# Shaping a nanobody against NrdH-redoxin

The target, NrdH-redoxin from the FCB group: MKKVTIYSKPDCHLCDIAKERVLNVQKRVPFELEMVDIRGTQVLFDRYCEKIPVVAIDEQEIFVYRVSEKVLEKKLQE

The starting nanobody: QVQLVESGGGLVQAGGSLRLSCAASGSIGKILFMGWYRQAPGKQRELVAVISSRGRIRYADSVEGRSTISSDNAKNTVYLQLSSLKPEDTAVYYCNAQVLGRRLPGLILDYWGQGTQVTVSS

Structure prediction before any mutation:
């Protein structure tokens, strides 16, 4: 089963939209969902502070800023 | 499509220096990050240094203080100056670029160069 990770932080409108779209896909395609707050470590902050939200599948970063539900669903079935 | 061309690798004695270059060409969209990774025989590929389009820099602990990454955004080129080289720095060094795709909203495209060998002799 694939794992989808969303790198985000509070007070991030694009992050909220990305989460909604990922959850919509989860209604149709099974996967594990992990939410990661980039403020948790300096390594995460340095990597993601200029590019959030990021959506990854099995640790491969696929989207930044915006998420296409159609493309995410397609990527999960590959 | 984006091509990455590395140059500047070679054989150098311990304590020496090398300057690696990576030029991006082709249908370049918005570059988010450019940087350098390395892979020694039998080891996993590891980060060396990365620079964002806004100039934020991150170094791996193993090279901090001995390396400098810089960019020439007008030429879509990133440079890695390696100094005080040790035999442990021997590896194939790969240029990486993360680019925001033009056709699909938010899609990240990762491009990799073919690699340039750095060999540090005792």
């Amino acid at each position: 089963m694939k794992k989808v990770t969303i790198y985000s932080k509070p007070d991030c409108h694009l992050c909220d939209i990305a989460k909604e779209r990922v959850l919509n896909v989860q209604k149709r395609v099974p996967f594990e969902l992990e939410m990661v707050d980039i403020r948790g470590t300096q390594v995460l902050f340095d990597r993601y502070c200029e590019k959030i939200p990021v959506v990854a599948i099995d640790e491969q970063e696929i989207f930044v800023y915006r998420v296409s539900e159609k493309v995410l669903e397609k990527k999960l079935q590959e | 499509q984006v091509q990455l061309v590395e140059s500047g690798g070679g054989l150098v004695q311990a304590g020496g220096s090398l300057r690696l270059s990576c030029a991006a060409s082709g249908s370049i969209g918005k570059i988010l990050f450019m940087g350098w990774y390395r892979q020694a025989p039998g080891k996993q590929r590891e980060l060396v240094a990365v620079i964002s389009s806004r100039g934020r820099i991150r170094y791996a602990d193993s090279v901090e203080g001995r390396s400098t990454i810089s960019s020439d955004n007008a030429k879509n080129t990133v440079y890695l100056q390696l100094s005080s080289l040790k035999p442990e720095d021997t590896a194939v060094y790969y240029c990486n670029a993360q680019v925001l795709g033009r056709r699909l909203p938010g899609l990240i495209l990762d491009y990799w160069g073919q690699g340039t060998q750095v060999t540090v002799s005792s």

The nanobody's CDR3 loop pairs backbone to backbone with the target strand spanning Glu61 to Val64, while CDR1 and CDR2 meet the target loop spanning Cys49 to Lys51. Numbering is sequential along each chain, and residues are the nanobody's unless marked as the target's.

All structures and binding effects here come from prediction rather than measurement. Each mutant is built on and compared with the running best, initially the starting nanobody.

## The target strand and neighbouring loops

What follows from valine in place of Leu100, tyrosine in place of Leu107 and arginine in place of Ile108?

The mutant is a far poorer predicted binder. Ile108 originally lies along the target strand, which both leucines only graze. No reliable complex emerges to show which mutation is responsible.

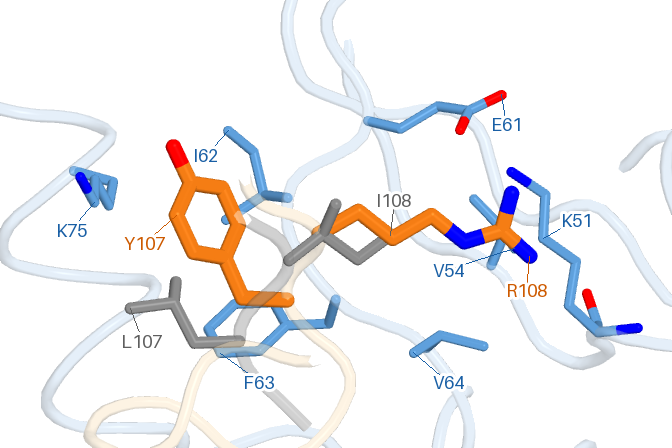
Arginine in place of Ile108 and tyrosine in place of Leu107 are overlaid on the earlier pose (old side chains gray, new orange), with target residues including Glu61 to Val64 in blue. These views use one predicted model apiece and draw its polar contacts as dashes; the text follows the consensus of the predictions, so the two can differ.

How does the nanobody fare with aspartate in place of Ser52, phenylalanine in place of Leu104 and tyrosine in place of Gly106?

Predicted binding falls sharply, and the pose is uncertain. Ser52 hydrogen-bonds to target Glu50, which might repel aspartate. Gly106 bonds to the backbone of target Val64, where a ring may not fit.

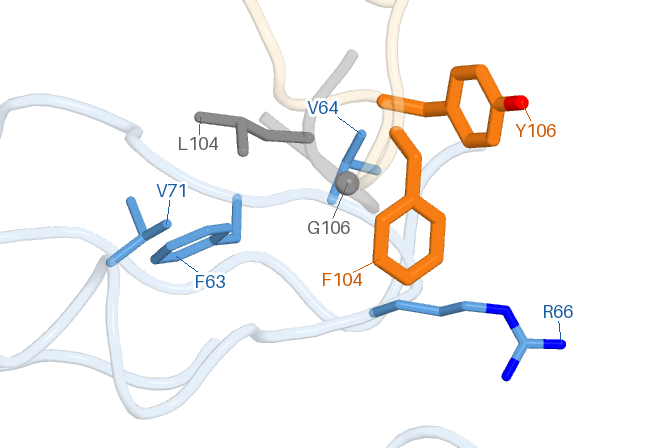
Tyrosine in place of Gly106 and phenylalanine in place of Leu104 are overlaid on the earlier pose near target Val64 and Val71.

What about threonine in place of Arg56 and isoleucine in place of Leu107?

The pair is predicted to diminish binding greatly. Threonine cannot reproduce Arg56's salt bridge to target Glu50, a plausible cost, though there is no dependable structure to check.

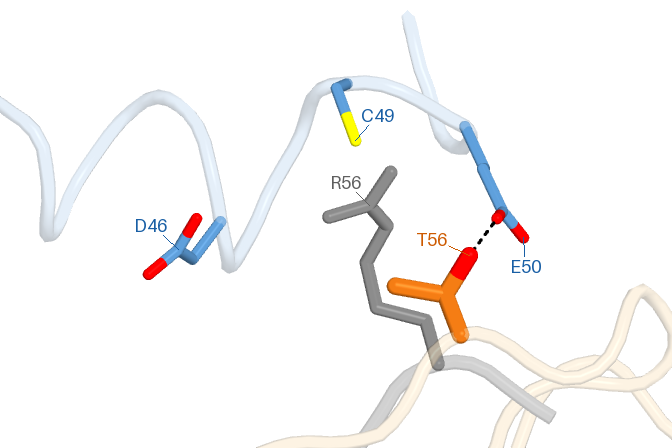
Threonine in place of Arg56 appears with target Asp46, Cys49 and Glu50.

What comes of tryptophan in place of both Arg58 and Pro105, with phenylalanine in place of Leu104?

Predicted binding is about the same, so the starting nanobody stays. Trp58 rests against target Asp46 and Arg47, and Trp105 against target Tyr65 and Arg66. Phe104 trades target Val71 for target Phe63 and Arg66 to Ser68. Wider contact need not bring a gain.

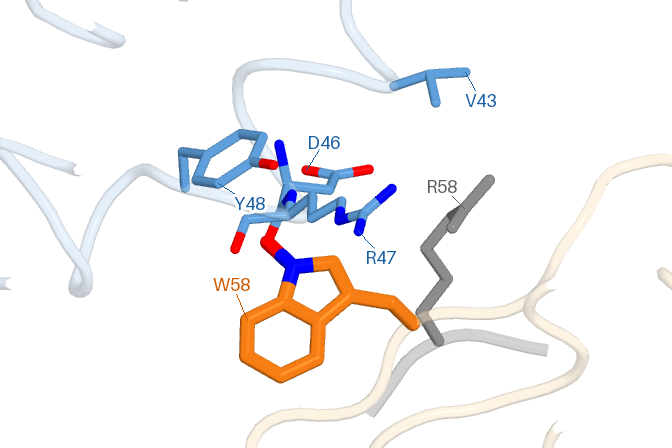
Tryptophan in place of Arg58 appears with target Asp46 and Arg47.

What happens with arginine in place of both Lys30 and Ile108, and glutamate in place of Leu104?

This is a better predicted binder and becomes the running best. Arg108 keeps the backbone bond to target Ile62 and adds a salt bridge and hydrogen bond to target Glu61, which loses its bond to the nanobody's Gln98. The charge pairing is a likely contributor, since Arg30 only brushes target Tyr65 and Glu104 touches target Val71 as leucine does.

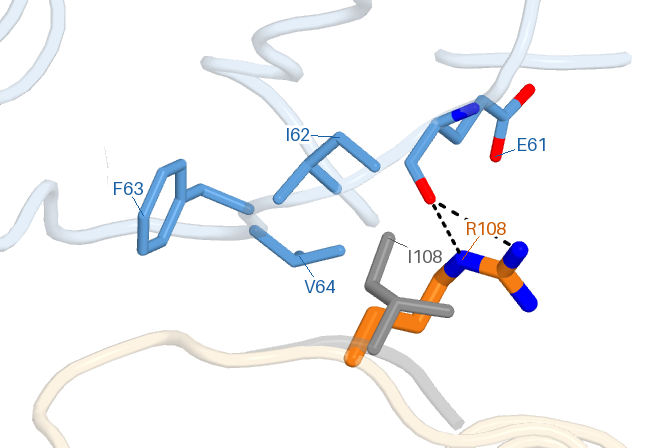
Arginine in place of Ile108 appears with target Glu61 to Val64.

## CDR3 and its flanking contacts

What is the effect of aspartate in place of Arg58, leucine in place of Pro105 and phenylalanine in place of Arg108?

Predicted binding is much diminished, with no trustworthy pose. Aspartate would remove a positive charge near target Arg47, but phenylalanine forfeits the salt bridge to target Glu61, which may matter more.

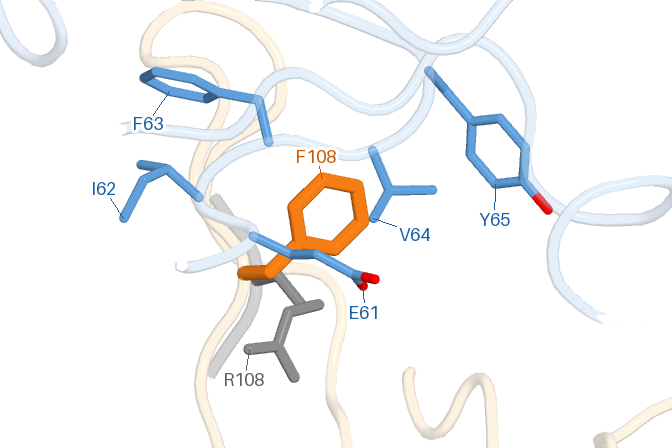
Phenylalanine in place of Arg108 is overlaid on the earlier pose beside target Glu61 to Tyr65.

And glycine in place of Arg30, lysine in place of Gly106 and phenylalanine in place of Arg108?

A far poorer predicted binder results, its placement unresolved. Target Glu61 again loses its charged partner, and lysine may crowd the backbone pairing at target Val64.

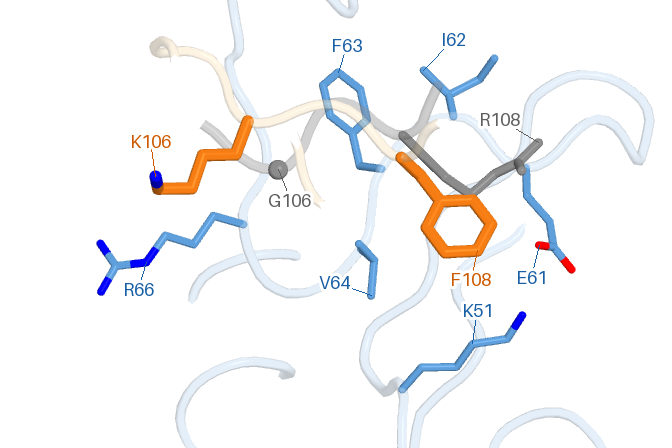
Phenylalanine in place of Arg108 and lysine in place of Gly106 appear with target Glu61 to Val64.

What do methionine in place of Leu32, tryptophan in place of Phe33 and asparagine in place of Ser52 do?

They are predicted to diminish binding severely. The original residues meet target Val64, Lys51 and Glu50, respectively. Without a credible new pose, any of these contacts could be the sensitive one.

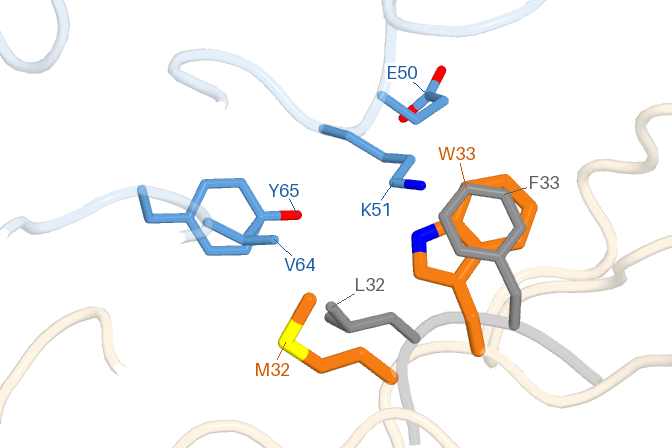
Tryptophan in place of Phe33 and methionine in place of Leu32 appear with target Lys51 and Val64.

How about phenylalanine in place of Arg30 and glutamine in place of Gly106?

This mutant is a much poorer predicted binder and cannot be placed reliably. Arg30 is peripheral, so suspicion falls on adding a side chain where Gly106 approaches target Val64.

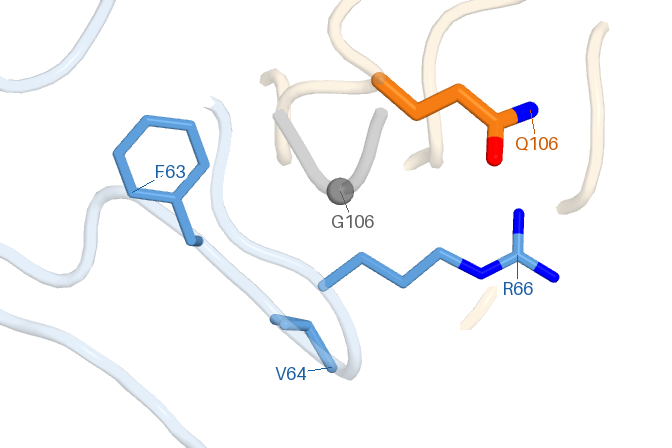
Glutamine in place of Gly106 is overlaid on the earlier pose near target Phe63, Val64 and Arg66.

What results from isoleucine in place of Pro105 and methionine in place of Gly106?

Predicted binding drops steeply, leaving no clear pose. Pro105 lies against target Arg66, but the loss may again reflect glycine's small size and unusual backbone freedom.

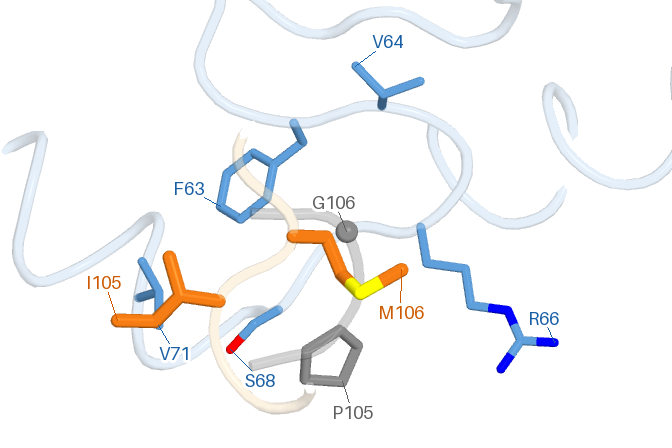
Methionine in place of Gly106 and isoleucine in place of Pro105 appear with target Val64, Arg66 and Ser68.

Where do threonine in place of Ile57, serine in place of Arg102 and glutamate in place of Pro105 lead?

They are predicted to boost binding, and all join the running best. Position 105 shifts from target Arg66 to target Ser68 and Val71, forming a backbone hydrogen bond with that serine. Leu107 gains contact with target Val71 as Glu104 loses it. Positions 57 and 102 make no lasting contact before or after, so a reseated CDR3 may explain the gain.

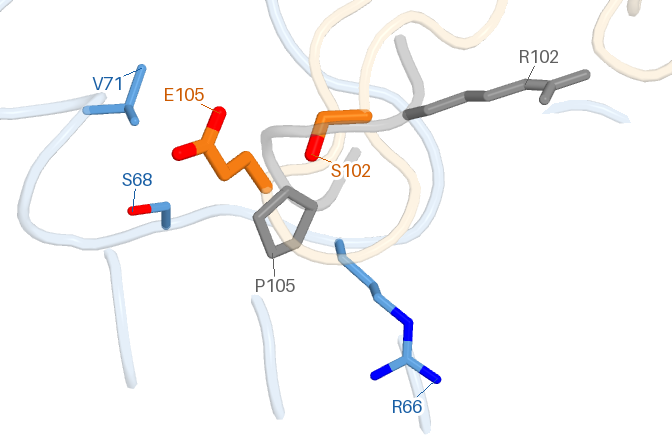
Glutamate in place of Pro105 and serine in place of Arg102 appear with target Arg66, Ser68 and Val71.

## Around target Glu50, Lys51 and the strand

What changes with lysine in place of both Arg54 and Arg103?

Predicted binding is essentially unchanged, and the running best stands. Both mutations preserve charge. Position 54 loosens its contact with target Glu50, while position 103 still only skims target Arg66.

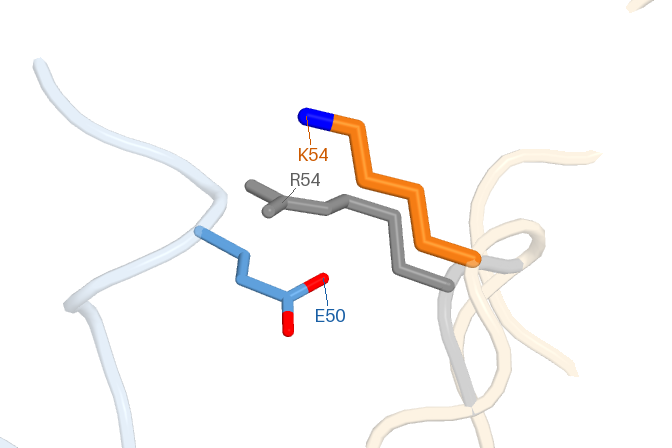
Lysine in place of Arg54 appears with target Glu50.

How does a mutant fare with tyrosine in place of both Phe33 and Leu107, and valine in place of Arg54?

It is a far poorer predicted binder, lacking a convincing pose. Leu107 nestles against target Phe63 and Val71, where tyrosine may be too bulky, though contacts with target Glu50 and Lys51 could also suffer.

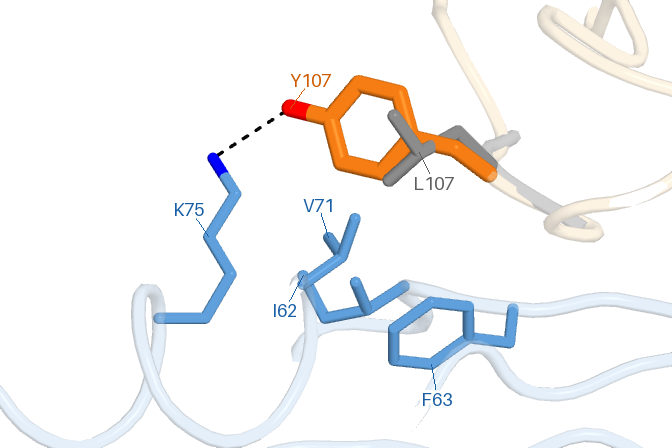
Tyrosine in place of Leu107 appears with target Phe63, Val71 and Lys75.

What does isoleucine in place of both Arg56 and Arg108 do?

It is predicted to diminish binding greatly. Salt bridges to target Asp46 and Glu61 disappear, and Ile56 scarcely reaches the target. Leu32 also loses its packing, and Leu107 leaves target Phe63. Ile108 still hugs the strand and keeps its backbone bond, suggesting that nonpolar contact cannot replace the charge pairs.

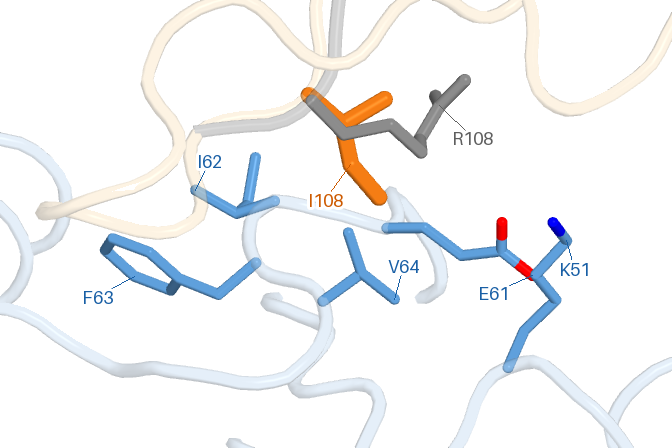
Isoleucine in place of Arg108 appears with target Lys51 and Glu61 to Val64.

What follows from glutamine in place of Phe33 and isoleucine in place of Gly101?

The mutant is a far better predicted binder and becomes the running best. Where phenylalanine leans on target Lys51, glutamine forms a hydrogen bond, its amide suiting the charged amine. Position 101 has no stable target contact either way, but Leu100 now settles against target Tyr65, perhaps through a change in loop shape. Either mutation, or both, could be responsible.

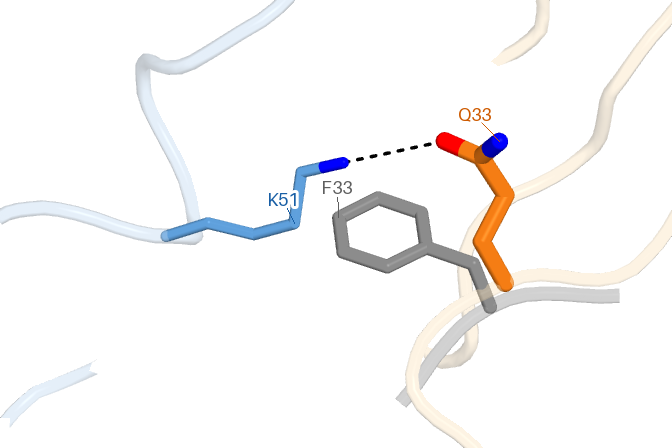
Glutamine in place of Phe33 appears with target Lys51.

What happens with leucine in place of Arg54 and alanine in place of Gly106?

Predicted binding is far poorer, with no well-defined complex. Even a methyl group may disturb the pairing with target Val64, although losing arginine beside target Glu50 could also contribute.

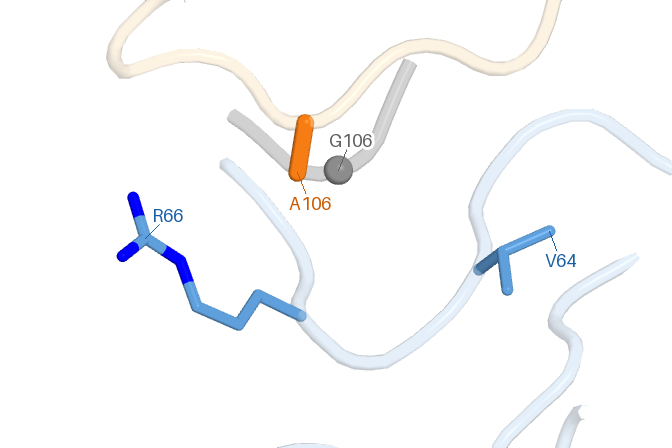
Alanine in place of Gly106 appears with target Val64 and Arg66.

## The whole interface

The overall best is a far better predicted binder than the start, with a confidently modelled interface. It carries Arg30, Gln33, Thr57, Ile101, Ser102, Glu104, Glu105 and Arg108.

Its sequence: QVQLVESGGGLVQAGGSLRLSCAASGSIGRILQMGWYRQAPGKQRELVAVISSRGRTRYADSVEGRSTISSDNAKNTVYLQLSSLKPEDTAVYYCNAQVLISREEGLRLDYWGQGTQVTVSS

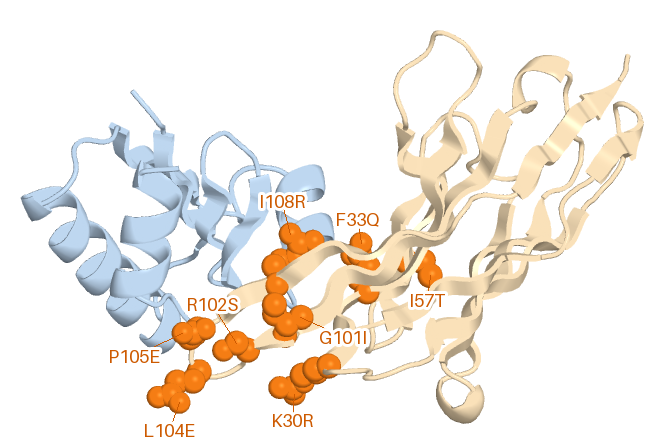
The final complex shows the target in pale blue and the nanobody in pale orange, with side chains that differ from the start as orange spheres.

The predictions favor a CDR3 whose backbone bonds through Glu105, Gly106 and Arg108 to target Ser68, Val64 and Ile62, respectively. A long, positive side chain at 108 complements target Glu61, while leucines at 32, 100 and 107 cover target Val64, Tyr65, Phe63 and Val71.

Nearby, they favor polar partners: Gln33 and Gln98 for target Lys51, Ser52 and a positive residue at 54 for target Glu50, and Arg56 for target Asp46 and Glu50.

They disfavor replacing Gly106 or Leu107, enlarging the ring at 33, and removing the charge at 54, 56 or 108. Each caution is an inference, because every mutation is accompanied by others.